Researcher: How does a nanobody grip a surface of short strands and loops, where exposed backbone and acidic side chains lie beside hydrophobic patches? That is the problem posed by this site on a DUF306 domain-containing protein from Flavobacterium.

The target sequence is: MKRILTLGAIGLIALFESCGTAKSGPAIDILTDTNWQLTTINGKAADSTNYNSGLPVAYFSTDNKITGNGGCNRYNGSYNINDEGGINISQMASTKMFCPGNGESDYLKALESADGASVEKDKLVLLKGIEEVLVFKPKK

The starting nanobody is: QVQLQESGGGLVQAGGSLRLSCAVSGIILSDYTMYWYRQAPGKQRELVAIIFISGMKRYADSAKGRFTISRDNTKNTVYLQMDNLKPEDTAVYYCNAKSGSLDYWGQGTQVTVSS

Predicted starting complex, target first:
């Protein structure tokens, strides 16, 4: 509901809404059309040996939910992103299987810490301040 | 041949301003994420500012509120506006362009801030 002045129904007078409108731009379309597979965490290549269920994956739905695999458990949460690349990821929950090591906890902590997102066709970067905390590529 | 040429450095008193330029040739600037780094004597090189392909900008805590990164794609040039300069901003400033595995660096421009 953050963009309450947003996309209208089909038909009459599809006017562009000003400030606060929902947008269907190339960046948001790319973000939500892709399963994103982790390649880098906290500046280091993601090591698959730290992730028992495979490298983490993130999917961003058009209804502002994030889901995926954290390397051990499945997780879900909420996200909001603005036109300036600011992102907030919150209300994270996961299943509770045991896996040794810190891979998943490091991933989910980095994910929830992010306050910026740079979205490109072949690359998603999540940042905290100036630090690139997570980098993803499309999973096909 | 890709070349990144920094300019605009020099000596300035604390509280002053400088504008650094990075003139780029051999690449299309809008296809690269552009970075400003700095390296003070005896210290490791540190990231100061980023401008992503999308135009999103990010700053180190030490630069926030004082420095502004920008680019002009028609002049193929990246800028760093530095305001309210402090002696601890003294360093060689480097421009950097990255895309995938491609990683290009300039030679640097000296900024010296006197008290």
């Amino acid at each position: 509901m953050k963009r309450i002045l947003t996309l209208g129904a089909i038909g009459l007078i599809a006017l562009f809404e000003s400030c606060g409108t929902a947008k269907s731009g190339p960046a948001i379309d790319i973000l939500t059309d892709t399963n994103w597979q982790l390649t880098t965490i906290n500046g280091k290549a993601a090591d698959s040996t730290n992730y028992n269920s495979g490298l983490p994956v993130a999917y961003f739905s058009t209804d502002n939910k994030i889901t995926g695999n954290g390397g051990c458990n499945r997780y879900n949460g909420s996200y909001n992103i603005n036109d300036e690349g600011g992102i907030n990821i919150s209300q994270m929950a996961s299943t509770k299987m045991f896996c040794p090591g810190n891979g998943e906890s490091d991933y989910l902590k980095a994910l929830e810490s992010a306050d910026g997102a740079s979205v490109e066709k072949d690359k998603l970067v999540l940042l905290k301040g100036i630090e690139e905390v997570l980098v993803f590529k499309p999973k096909k | 041949q890709v070349q990144l040429q920094e300019s605009g450095g020099g000596l300035v008193q604390a509280g002053g301003s400088l504008r650094l330029s990075c003139a780029v040739s051999g690449i299309i600037l809008s296809d690269y994420t552009m970075y400003w780094y700095r390296q003070a004597p005896g210290k490791q090189r540190e990231l100061v500012a980023i401008i992503f392909i999308s135009g999103m900008k990010r700053y180190a805590d030490s630069a926030k509120g004082r420095f502004t990164i920008s680019r002009d794609n028609t002049k193929n040039t990246v800028y760093l506006q530095m305001d309210n300069l402090k002696p601890e901003d003294t360093a060689v400033y480097y421009c950097n362009a990255k895309s995938g595995s491609l990683d290009y660096w300039g030679q640097g421009t000296q900024v010296t801030v006197s008290s």

Modeller: Every structure and outcome here is a computational prediction, with no experiment behind it. Numbering is sequential along each chain, without an antibody scheme. The starting nanobody meets the target mainly through CDR2. Each candidate is compared with the baseline, the best design so far.

Researcher: Take M56->F. This CDR2 methionine lies against target G85, A117 and S118.

Modeller: Predicted binding is weaker, and the complex cannot be placed reliably. A rigid ring may be too bulky against these small target residues.

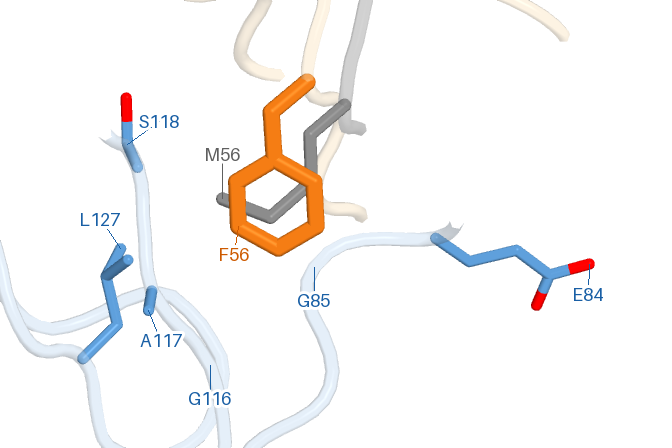
M56->F near target G85, A117 and S118, with the old side chain gray, the new one orange and target residues blue. Throughout, dashed lines are the polar contacts of just the one model drawn; some don't hold up in repeat predictions, and the text doesn't count them.

Researcher: What about S54->D, also in CDR2? The serine has no consistent target contact.

Modeller: Computed binding goes up, making this the baseline. D54 hydrogen-bonds to target S118 and the backbone of V119, while binder F52 gains contact with target V125. The carboxylate probably reaches hydrogen-bond donors that serine could not engage.

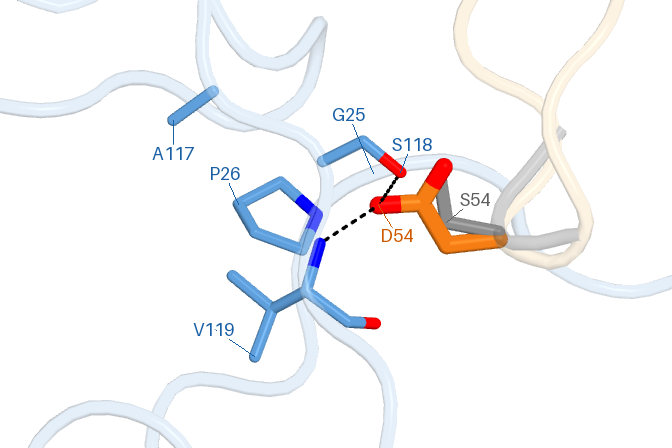
S54->D near target S118 and V119, with the old binder laid onto the new pose.

Researcher: Now Y35->F with R58->K. Y35, in CDR1, hydrogen-bonds to target E132. R58, in CDR2, forms a salt bridge with target D115, hydrogen-bonds to the backbone of D115 and G129, and touches I130.

Modeller: The pair is predicted to weaken binding greatly, and no dependable pose emerges. Phenylalanine lacks the hydroxyl, and lysine keeps the charge but loses arginine's spread of donors. Either could be responsible.

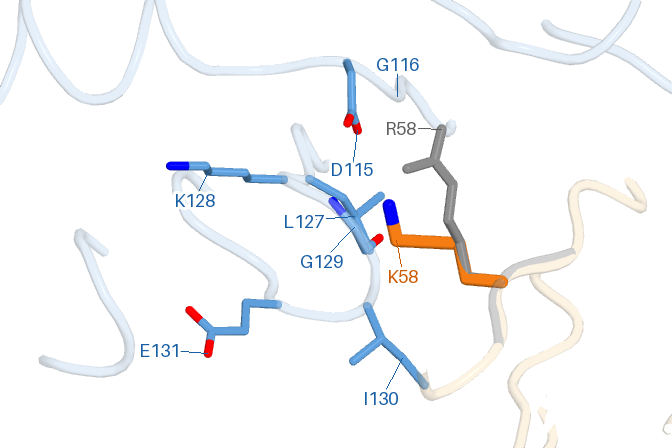
R58->K near target D115, G129 and I130, with the variant laid onto the earlier design's pose.

Researcher: And I28->T, at a CDR1 position with no lasting target contact?

Modeller: Predicted binding is about the same, so the baseline stands. Threonine finds no regular partner either, which probably explains the indifference.

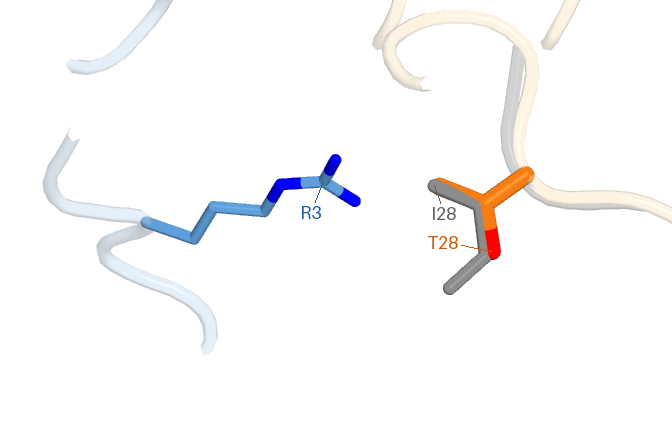
I28->T near target R3, with the old binder laid onto the new pose.

Researcher: In CDR3, S99 also lacks a stable contact. What does S99->R do?

Modeller: Computed binding hardly moves, and the swap is not kept. The pose shifts, but arginine gains no persistent contact, so its charge apparently goes unused.

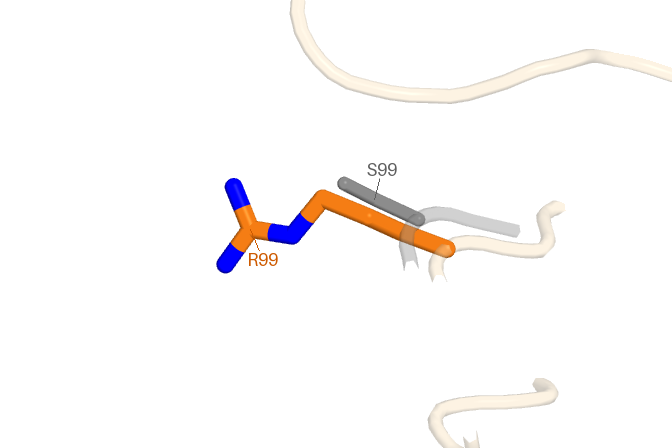
S99->R, with no target residue close enough to be drawn.

Researcher: Consider G55->K with R58->K. G55, in CDR2, has no settled contact, while R58 holds target D115 and G129.

Modeller: Predicted binding is far weaker, with the arrangement left uncertain. Both candidates carrying K58 lose heavily, which casts suspicion on that swap, although neither isolates it.

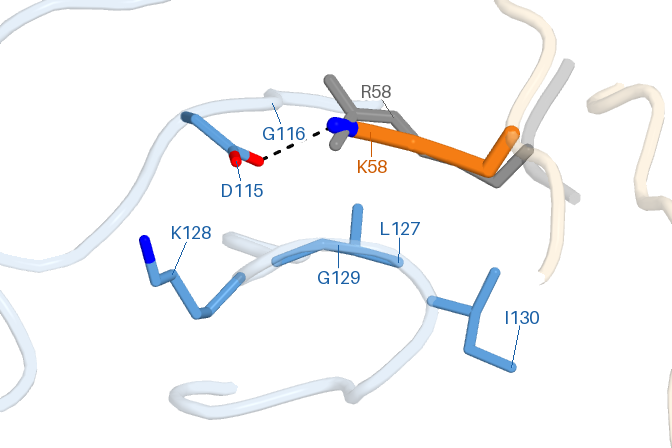
R58->K near target D115, G129 and I130.

Researcher: What about R58->H alone, replacing that salt bridge and backbone bonding partner?

Modeller: Computed binding drops sharply, and the pose is unreliable. This time position 58 is isolated. Histidine is shorter and mostly neutral, so it probably cannot pair with target D115 while reaching the backbone oxygens.

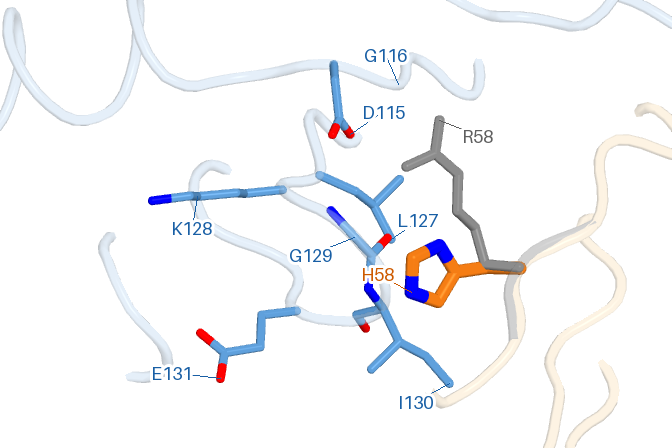
R58->H near target D115 and G129, with the variant laid onto the earlier design's pose.

Researcher: Next is S30->A with M56->V. S30, in CDR1, has no regular contact. M56 currently rests on target G85, G116, A117 and S118.

Modeller: This candidate is predicted to bind much more tightly and becomes the baseline, carrying both swaps alongside D54. V56 keeps target G85 and S118 but trades G116 and A117 for G25 and P26. Binder R58 gains target L127, while A30 remains uninvolved. Compact valine may let the surfaces settle closer, though neither swap is isolated.

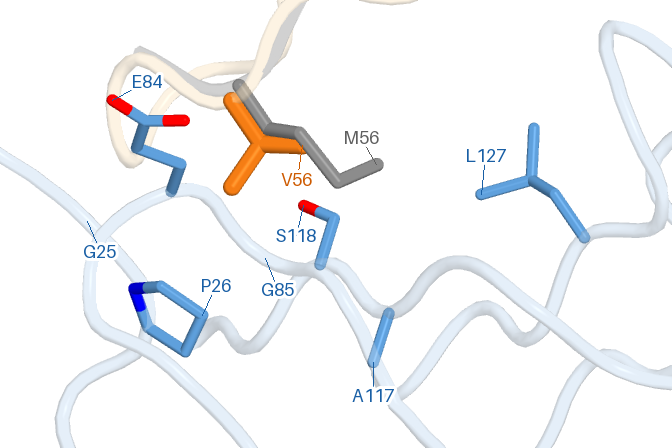
M56->V near target G25, P26, G85 and S118.

Researcher: G55 now grazes target S24. How does G55->Q fare?

Modeller: Predicted binding is essentially unchanged, so glycine stays. Glutamine only brushes target S24 and G25, suggesting an edge position with room for a side chain but little to offer it.

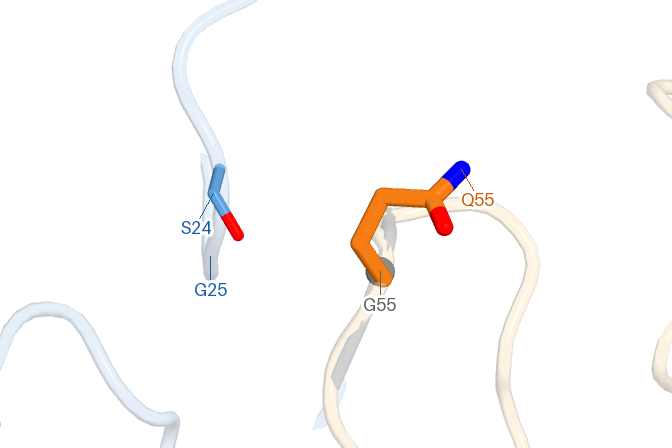
G55->Q near target S24 and G25.

Researcher: Then V56->L, where valine sits against target G25, P26, G85 and S118?

Modeller: That swap is predicted to diminish binding. Leucine touches target G85, A117 and S118, much as methionine did, and loses G25 and P26. Binder F52 gains target E132, but R58 loses its packing against D115 and L127. The extra length seems to disturb the neighbouring fit, supporting a preference for compactness here.

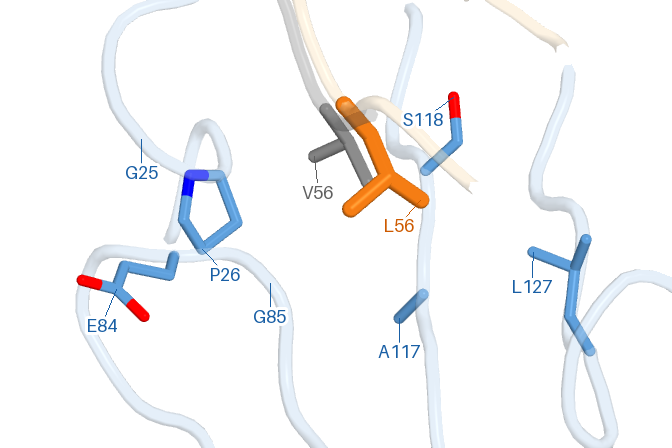
V56->L near target G25, P26, G85, A117 and S118.

Researcher: Suppose Y35->K accompanies V56->Q, replacing the hydrogen-bond partner of target E132 and the valine beside G25, P26, G85 and S118.

Modeller: Computed binding goes down steeply, with no trustworthy placement. Lysine may not reproduce tyrosine's geometry, and glutamine brings length and polarity to a seemingly snug spot. Their effects cannot be separated.

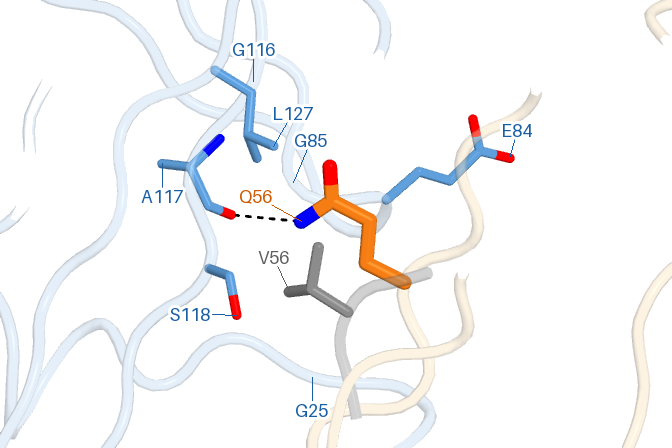
V56->Q near target G25, G85 and S118.

Researcher: How about F52->L with Y59->F, both in CDR2? F52 covers target S118, V125 and L127, while Y59 only skims I130.

Modeller: Together they are predicted to weaken binding substantially. L52 retains only S118, and F59 still skims I130. Binder V56 loses target G85, and R58 loses L127. Uncovering the hydrophobic patch is a plausible cause, but the missing hydroxyl at 59 could contribute.

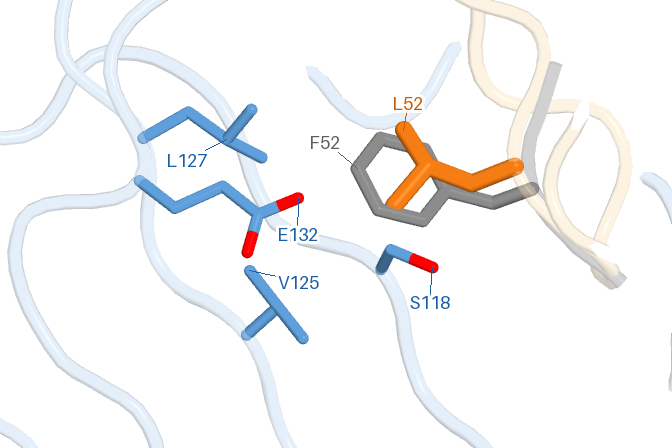
F52->L near target S118, V125 and L127.

Researcher: Take G55->Y with R58->E. Glycine lightly touches target S24, and arginine bonds to D115 and G129 while leaning on L127.

Modeller: Predicted binding is much weaker, and the binding mode is unresolved. Glutamate would be expected to repel target D115 and cannot donate hydrogen bonds to backbone oxygens. The tyrosine's share is unknown.

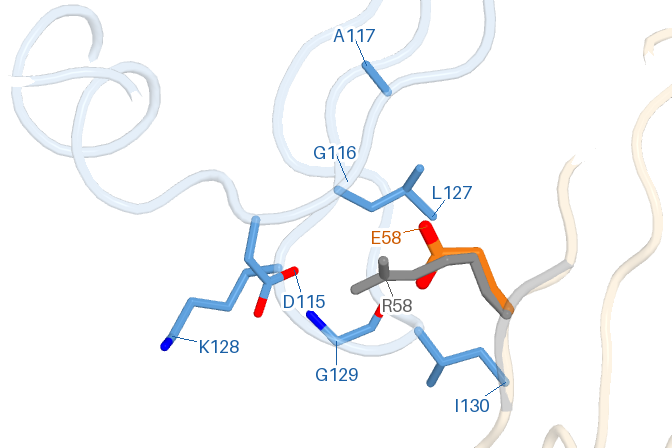
R58->E near target D115, L127 and G129, with the variant laid onto the earlier design's pose.

Researcher: What of D54->N? In this baseline, aspartate hydrogen-bonds to target S118 and the V119 backbone, and its own backbone bonds to G25.

Modeller: The candidate is predicted to bind far more weakly. Asparagine keeps only the V119 bond, and binder V56 loses target S118. The two residues are similar in size, so the network probably depends on the carboxylate's charge and two accepting oxygens.

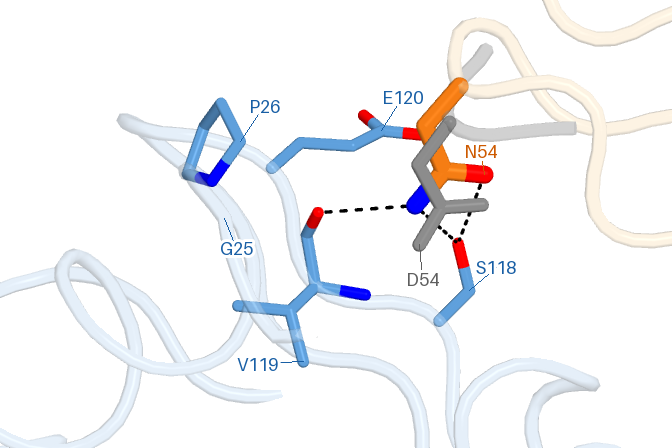
D54->N near target G25, S118 and V119.

Researcher: And R58->F, where arginine contacts target D115, L127 and G129?

Modeller: Computed binding falls a long way, leaving no credible pose. A ring might cover L127, but it offers neither charge nor hydrogen-bond donors, so hydrophobic bulk appears to be no substitute.

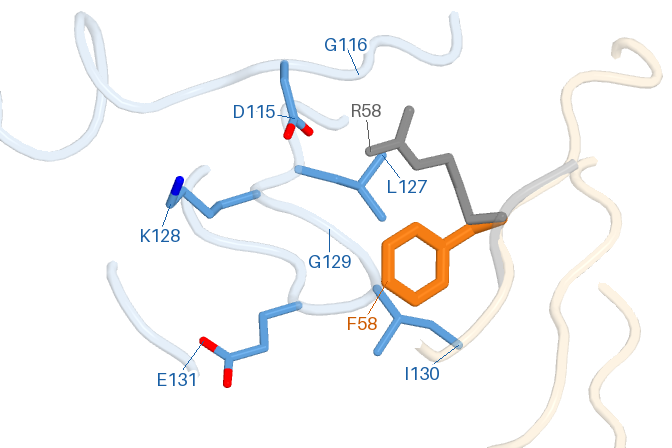
R58->F near target D115, L127 and G129, with the variant laid onto the earlier design's pose.

Researcher: Consider I53->F with R58->P. I53, in CDR2, lies against target E120, and R58 bonds to D115 and G129.

Modeller: These swaps are predicted to diminish binding severely. F53 still touches E120. P58 contacts target L127 and I130 but makes no salt bridge or hydrogen bonds, and binder V56 loses target G85. Losing those polar bonds is the likely cause, though F53 is not tested separately.

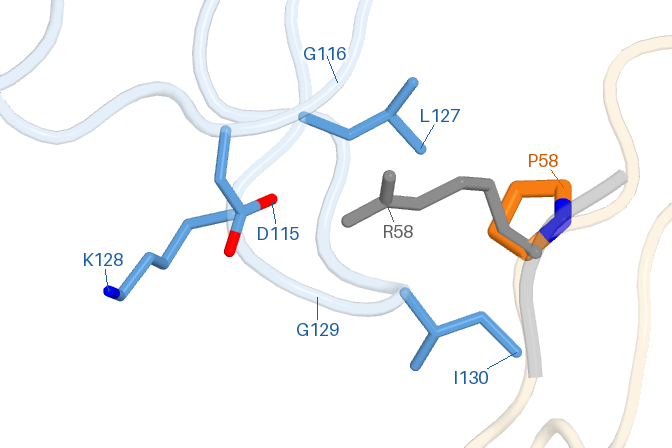
R58->P near target D115, L127, G129 and I130.

Researcher: Which design comes out best overall?

Modeller: The one carrying S30->A, S54->D and M56->V. Its predicted binding is far stronger than the starting nanobody's, and its interface is modelled with confidence.

Its sequence is: QVQLQESGGGLVQAGGSLRLSCAVSGIILADYTMYWYRQAPGKQRELVAIIFIDGVKRYADSAKGRFTISRDNTKNTVYLQMDNLKPEDTAVYYCNAKSGSLDYWGQGTQVTVSS

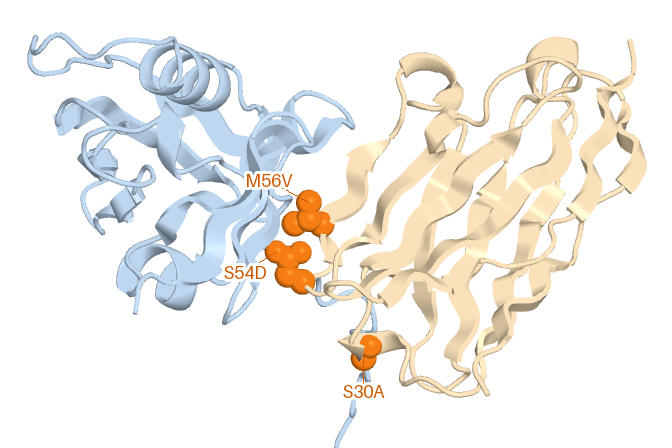
The final complex, with the target pale blue, the binder pale orange and side chains that differ from the start as orange spheres.

Researcher: So what does this target want from a binder?

Modeller: The predictions favor a CDR2 with two charged anchors and close packing around them. Arginine at 58 pairs with target D115 and bonds to the backbone of D115 and G129. Aspartate at 54 engages target S118 and V119. Between them, compact valine at 56 fits against target G25, P26, G85 and S118.

They also favor keeping F52 over target V125 and L127, and Y35 bonded to target E132, though both were changed only in paired swaps. Binder I53 meets target E120, while I50 and framework L47 cover target I130, but these contacts are not individually tested. The single swaps at binder positions 28, 55 and 99 make little difference.

The changes to avoid are replacing R58, neutralizing D54 and putting a long or bulky side chain at 56. Even a close chemical relative, such as asparagine for aspartate or leucine for valine, is predicted to weaken binding here.